# A nanobody against the leucine loop of a chorismate pyruvate-lyase

A leucine in a surface loop of the target, with a second leucine right beside it, marked the site studied here. The target was a probable chorismate pyruvate-lyase from Colwelliaceae, and the binder was a 118-residue nanobody. All structures and binding effects were computed rather than measured, and the predictions may be mistaken.

Target sequence: MFELKQQFPIGLDVNWVSADNAPTLQRLNDWLLDPSSLTARLKQHCSDFKVQVLGQKIEGCQAHEANDKILLGEQVLVREVVLFCDDIPHVFARSLLPLRSLTGKQQALAHLGEQSLGQVLFNDPALRREVVEVAEIEPSLRVCELAAMLNLKVNHNLWGRRSLFFIEDKPLMVAEVFLPGARAYIQQEL

Starting nanobody, numbered sequentially rather than by an antibody scheme: EVQLVESGGGLVQPGGSLRLSCAASDYTFSISQMGWYRQAPGKGREFVAAINRSGRAVYADSVKGRFTISRDNSKNTVYLQMNSLRAEDTAVYYCAALRRGRRWIVYWGQGTQVTVSS

Predicted starting complex, target first:
């Protein structure tokens, strides 16, 4: 636990591409392109769901994470967590919350503690999800090193998705990497 | 290859104004954002303002209300109108352009000096 927090920020420097370029594997795509709450779906498959916060800090939005709504260099609150199901790490999540979005009721998003950001977002009736992008995760990336520190064997390239959310007109961006133990990689239903 | 050429820097008194411009030498439809960043001596590069293709702009808090970013897509040019200048605005101002291709590419200009001094 303490060693994981020392790794923050992990970062996620990947080439995000349109969901039309998602892999052809049916189960992986079912998880990658699922429009529903990933937290809610994970809870359906485990008895003990936990969020491990790696850290939070304010930094400038990096070029590889920028888009039409969250611009290069804009100040964002970066939050990184690992989602555990029955003590097994399933998802690494990296969120960018522009400071201009953390106003009014949304100020509370800066103070989630060990709550799932995804769950909080999907409970807001004003939530709108615009764009889903996908990426194949190269073994050299720090998220793969994180997986190894979590005692997971990285035997294949991992996959992630990135979603642009809005509450009202306030953008938020959430990226999720399915770690090696995730159900998205299971070829056969167990 | 895109090259960015900045102009409009110089020496100005506190309370004065300057207008920076930055032209891309080789415009393409893939340029999604252009922006201004600054670096004072001994400090890291700081975000000032950025603007996307549709004209949506974001500003650093330190310049809101004093600086205005605009862009002319037909000329691949971004402008920064700087009003009510202060000594703390003294820096080298860099233009940047973010291009989407198979991956994201950032092009940086060489910088133009802005000095605010009496």
């Amino acid at each position: 636990m303490f060693e994981l927090k020392q790794q923050f920020p992990i970062g996620l420097d990947v080439n995000w591409v349109s969901a039309d370029n998602a892999p052809t594997l049916q189960r992986l795509n079912d998880w990658l392109l699922d429009p529903s709450s990933l937290t809610a779906r994970l809870k359906q498959h485990c008895s003990d769901f936990k969020v491990q916060v790696l850290g939070q800090k304010i930094e400038g939005c990096q070029a590889h994470e920028a888009n039409d709504k969250i611009l290069l260099g804009e100040q964002v609150l970066v939050r990184e967590v690992v989602l555990f199901c029955d003590d097994i790490p399933h998802v690494f999540a990296r969120s960018l919350l522009p400071l201009r979005s953390l106003t009014g009721k949304q100020q509370a998003l800066a103070h989630l503690g060990e709550q799932s950001l995804g769950q909080v977002l999907f409970n807001d009736p004003a939530l709108r999800r615009e764009v889903v992008e996908v990426a194949e995760i190269e073994p050299s990336l720090r998220v793969c090193e994180l997986a190894a520190m979590l005692n997971l064997k990285v035997n294949h390239n991992l996959w992630g998705r990135r979603s642009l959310f809005f509450i009202e007109d306030k953008p938020l961006m959430v990226a999720e990497v399915f770690l090696p133990g995730a159900r998205a990689y299971i070829q056969q239903e167990l | 290859e895109v090259q960015l050429v900045e102009s409009g820097g110089g020496l100005v008194q506190p309370g004065g104004s300057l207008r920076l411009s930055c032209a891309a030498s080789d415009y393409t439809f893939s340029i999604s954002q252009m922006g201004w960043y600054r670096q004072a001596p001994g400090k890291g590069r700081e975000f000032v303002a950025a603007i996307n293709r549709s004209g949506r702009a974001v500003y650093a808090d330190s310049v809101k209300g004093r600086f205005t970013i605009s862009r002319d897509n037909s000329k691949n040019t971004v402008y920064l109108q700087m009003n009510s200048l202060r000594a703390e605005d003294t820096a080298v101002y860099y233009c940047a352009a973010l291009r989407r291709g198979r991956r994201w590419i950032v092009y940086w200009g060489q910088g133009t000096q802005v000095t605010v001094s009496s």

In the starting model, the target's Leu71 lay against the binder's Gln33, Ala50 and Val58, and its Leu72 against Tyr37 and Val106. Binder Gln33, Tyr37 and Asn52 hydrogen-bonded to the loop's backbone. To one side, framework Phe47 covered the target's Gly73 and Glu74. To the other, CDR3 reached the target's helical Ala63 and His64.

## CDR1 and CDR2 along the loop

The first variant combined Ser32Ala and Val58Thr and was predicted to bind more weakly than the starting design. Ala32 touched the target's Asp68, where serine had no steady partner. Val58 had packed against target Leu71, Glu74 and Arg100, but threonine kept only Glu74, and neighbouring contacts rearranged. Exchanging a methyl for a hydroxyl may have suited this partly nonpolar patch poorly, though neither substitution was tested alone.

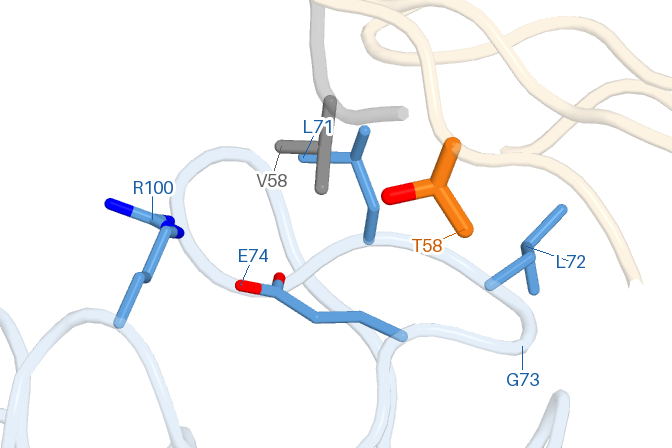
Val58Thr near target Leu71, Glu74 and Arg100, with the old side chain gray, the new one orange and target residues blue. Dashes in these pictures mark polar contacts in a single prediction; the text follows the consensus of the predictions, so the two can differ.

## CDR3 by the helix and Leu72

Arg102Lys was expected to hurt. Both side chains were positive and only grazed the target's Asn15, so the local contacts offered little explanation. Elsewhere, binder Leu98 lost target Ala63, and binder Trp104 shifted from His64 to Asn67, which suggested that CDR3 had settled differently.

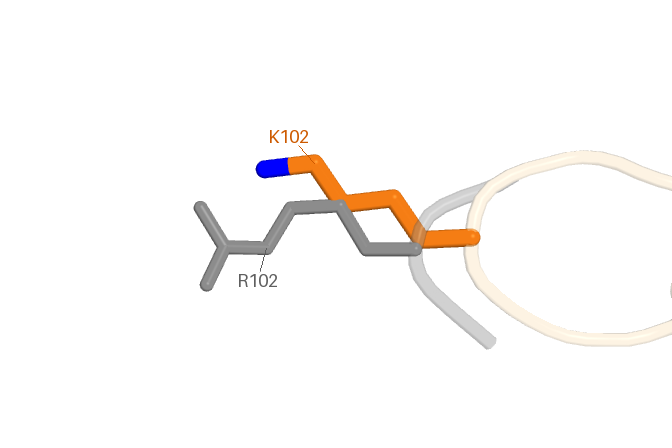
Arg102Lys, with no target residue near enough to be drawn.

Val106Tyr was predicted to be severely damaging. Valine had rested on the target's Leu72, whereas the tyrosine variant could not be placed reliably on the target. A large aromatic ring probably did not fit the space beside that leucine.

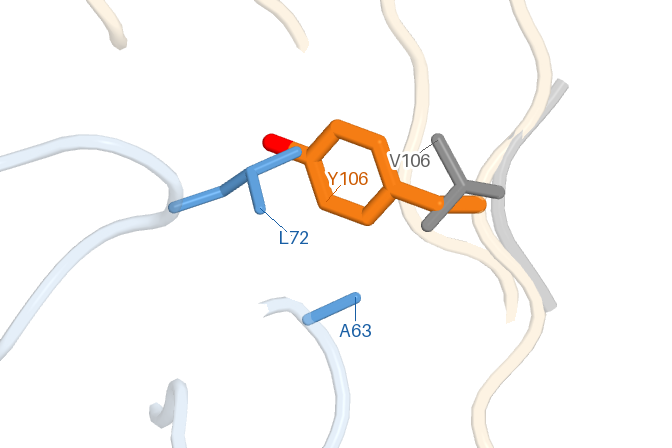
Val106Tyr near target Ala63 and Leu72, with the variant superimposed on the earlier design's pose.

The prediction for Leu98Arg was deleterious. Leucine had made a nonpolar contact with the target's Ala63. Arginine instead hydrogen-bonded to the backbone of Ala63 and Ala66 and lay against Ala66. Those bonds may not have repaid the cost of drawing a charged group out of water.

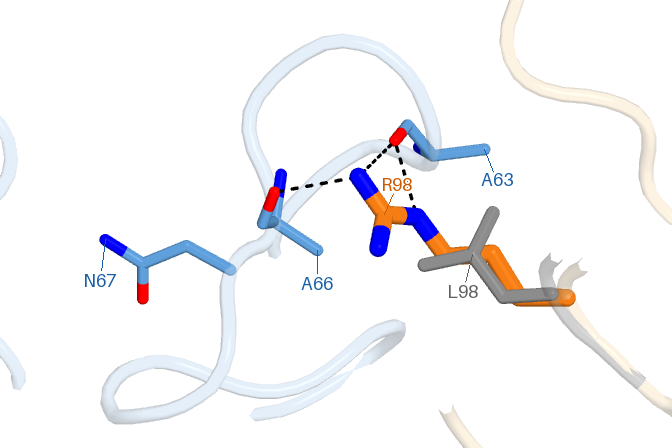
Leu98Arg beside target Ala63, Ala66 and Asn67.

## Around Asp68 and Lys69

Asn52Thr was predicted to be neutral, and the starting design remained the best design so far. Asparagine's hydrogen bond to the backbone of target Asp68 gave way to threonine packing on Leu71, while binder Leu98 slipped off Ala63. The hydrogen bond therefore seemed replaceable.

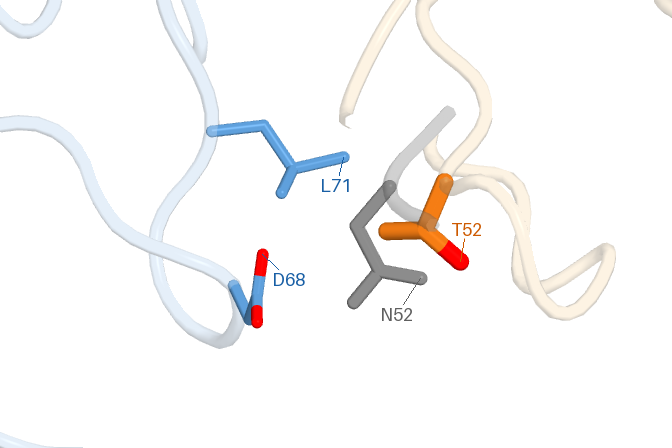
Asn52Thr next to target Asp68 and Leu71.

Ser32Asp together with Leu98Phe was expected to hurt badly. Ser32 had lacked a steady contact and Leu98 had touched target Ala63, but the variant gave no dependable model of the complex. Aspartate might have been repelled by the target's Asp68, or phenylalanine might have been too bulky, and the pair could not be disentangled.

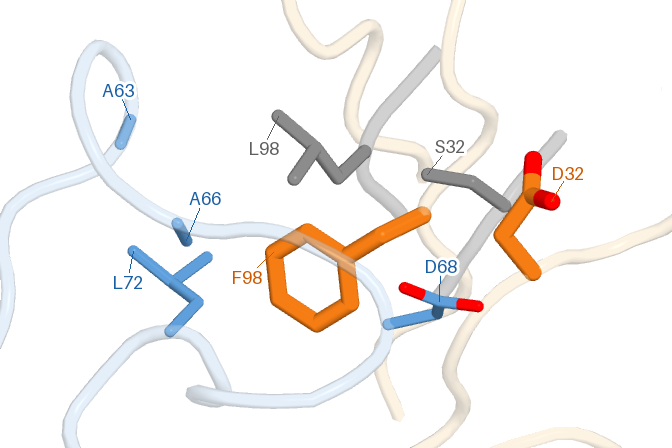
Leu98Phe and Ser32Asp with target Ala63, Ala66, Asp68 and Leu72.

With Asn52Lys, the nanobody was predicted to bind far more weakly. No trustworthy binding arrangement emerged to replace the one in which asparagine bonded to the target's Asp68 backbone. Lysine was long and would have added positive charge near target Lys69 and binder Arg56, so both crowding and repulsion were plausible.

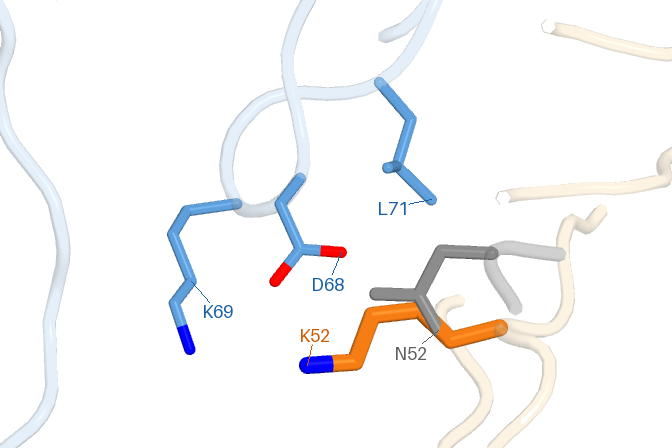
Asn52Lys among target Asp68, Lys69 and Leu71.

Arg56Ile and Arg102Gln, made together, were predicted to be beneficial, and this variant became the best design so far. Arg56 had held its positive charge close to the target's Lys69, whereas uncharged isoleucine only brushed Lys69 and Leu71. Gln102 skimmed target Asn15 much as arginine had. Relief of repulsion was a reasonable explanation, although the gain could not be assigned to either substitution.

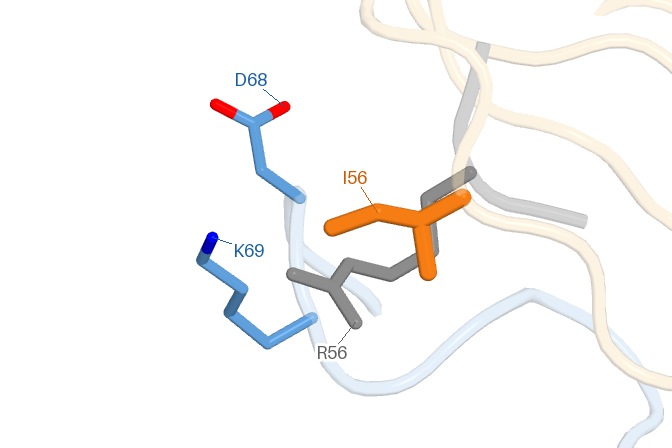
Arg56Ile near target Asp68 and Lys69.

Added to that design, Asn52Pro was predicted to be advantageous and was carried forward. Proline gave up the hydrogen bond to the target's Asp68 backbone and packed against both Asp68 and Leu71. Its compact nonpolar ring probably fitted this surface well, and it may also have stiffened CDR2 in a suitable shape.

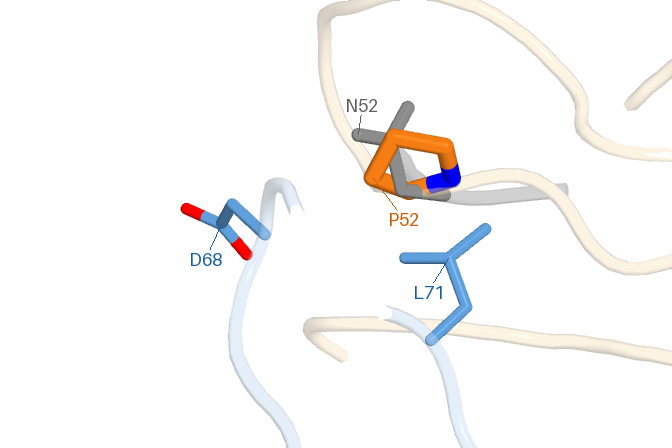
Asn52Pro against target Asp68 and Leu71.

## CDR3 between Asn15 and His64

Gln102Glu was expected to make little difference and was not kept. Glutamine had been at the edge of contact with the target's Asn15. With glutamate, the backbone at position 102 hydrogen-bonded to Asn15, and binder Arg103 packed on it too. These peripheral contacts apparently added little.

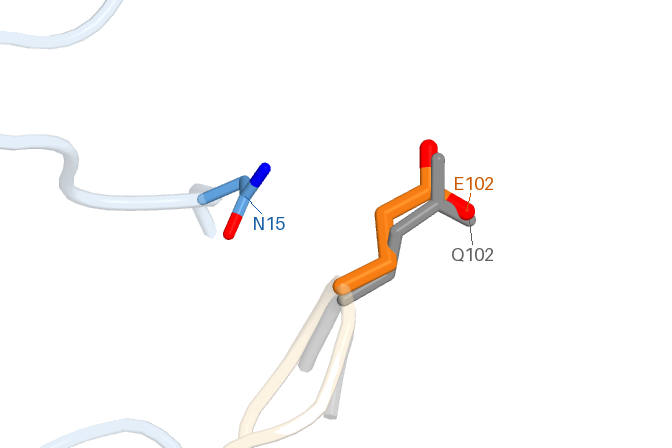
Gln102Glu beside target Asn15.

The pair Ser54Glu and Arg100Lys was predicted to be tolerated, with no gain over the best design so far, and was set aside. Neither serine nor glutamate at position 54 had a lasting target contact. The binder's Arg100 had by then been hydrogen-bonding to the backbone of target Trp16, and lysine lost that bond, while binder Trp104 picked up Asn67. The bond seemed dispensable, unless the other changes made up for it.

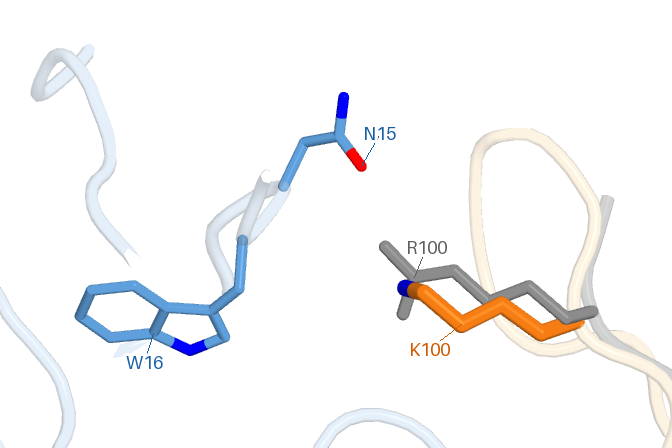
The binder's Arg100Lys near target Asn15 and Trp16.

The Trp104Gly variant was predicted to bind more tightly and became the best design so far. Tryptophan had packed on the target's His64 and hydrogen-bonded to the Ala66 backbone, while glycine scarcely reached Ala63 and His64. Binder Arg103 gained a hydrogen bond to the backbone of target Val14, and binder Arg100 lost its bond to Trp16. The contacts lost at position 104 could not explain a gain, but less bulk or a freer backbone may have let CDR3 seat Arg103 better.

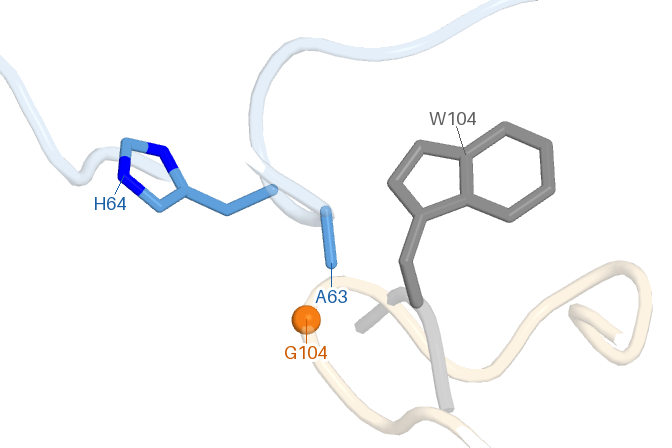
Trp104Gly near target Ala63 and His64, with the previous binder superimposed on the new pose.

Combining Gln102Glu with Val106Leu was predicted to be deleterious. Position 102 had no stable target contact before or after. Leu106 kept valine's contact with target Leu72 and extended to Ala63, which binder Leu98 also touched again, so the added packing did not account for the result. Crowding by the longer leucine would agree with the tyrosine variant, and Gln102Glu had been neutral alone. That test preceded Trp104Gly, however, so the cause remained uncertain.

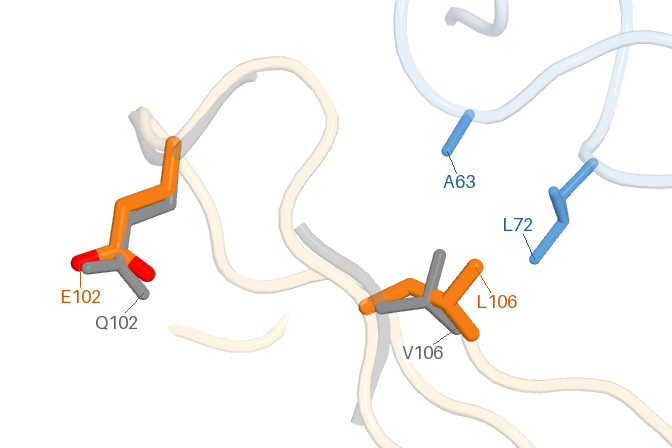
Val106Leu and Gln102Glu, with target Ala63 and Leu72 drawn.

Arg103Lys was predicted to be neutral, and arginine was retained. Both residues formed a salt bridge with the target's Asp13 and lay against Asn15 and His64. Lysine packed on Val14 instead of hydrogen-bonding to its backbone, and binder Leu98 lost its contact with target Leu72. A long, positive side chain seemed to matter more than its exact end group.

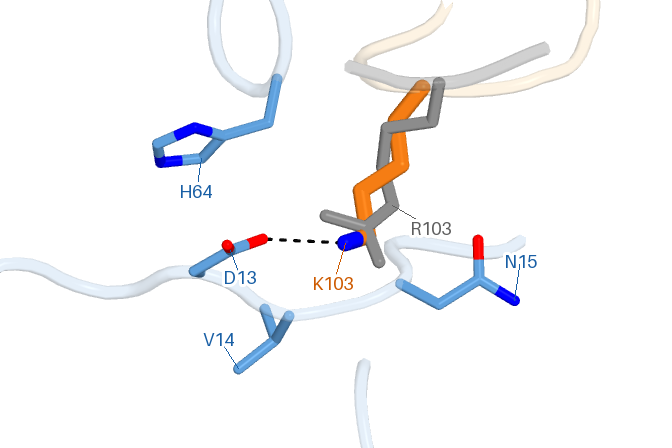
Arg103Lys with target Asp13, Val14, Asn15 and His64.

## CDR2 against Leu71

Pro52Ile was expected to hurt and was not adopted. Isoleucine packed on the same target residues as proline, Asp68 and Leu71, so contacts alone did not distinguish them. Proline's advantage may have come from its compactness or its restricted backbone rather than from nonpolar character alone.

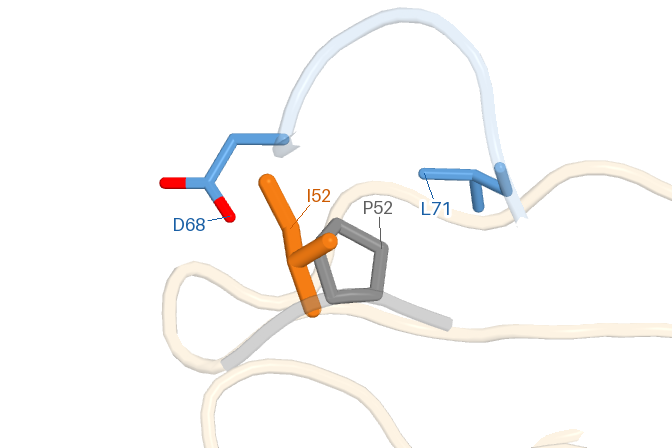
Pro52Ile against target Asp68 and Leu71.

## The interface as a whole

The best design overall carried Asn52Pro, Arg56Ile, Arg102Gln and Trp104Gly. It was predicted to bind far more tightly than the starting nanobody, and its interface was modelled with confidence.

Final nanobody: EVQLVESGGGLVQPGGSLRLSCAASDYTFSISQMGWYRQAPGKGREFVAAIPRSGIAVYADSVKGRFTISRDNSKNTVYLQMNSLRAEDTAVYYCAALRRGQRGIVYWGQGTQVTVSS

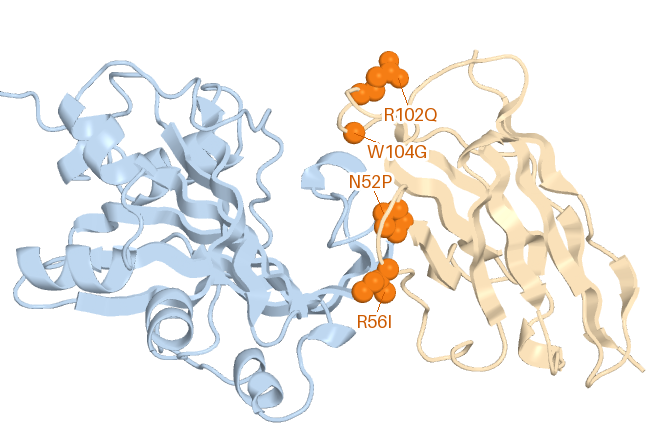
The final complex, with the target pale blue, the binder pale orange and the side chains that differ from the start shown as orange spheres.

The predictions favored close nonpolar packing around the target's two leucines. Binder Ala50, Pro52 and Val58 covered Leu71, while Tyr37, Leu98 and Val106 covered Leu72. Gln33 and Tyr37 supplied hydrogen bonds to the target backbone, and Phe47 lay over Gly73 and Glu74. Positions 33, 37, 47 and 50 were never varied, so their importance rested on the models alone.

In CDR2, the predictions favored compact proline at 52 and, less certainly, valine at 58 and an uncharged residue at 56, near target Lys69. In CDR3, they favored leucine at 98, valine at 106, glycine over tryptophan at 104, and either arginine or lysine at 103 to pair with target Asp13. They disfavored lysine at 52 or 102, arginine at 98 and greater bulk at 106. Extra contacts were a poor guide to predicted binding at this site, where fit and the placement of charge appeared to count for more.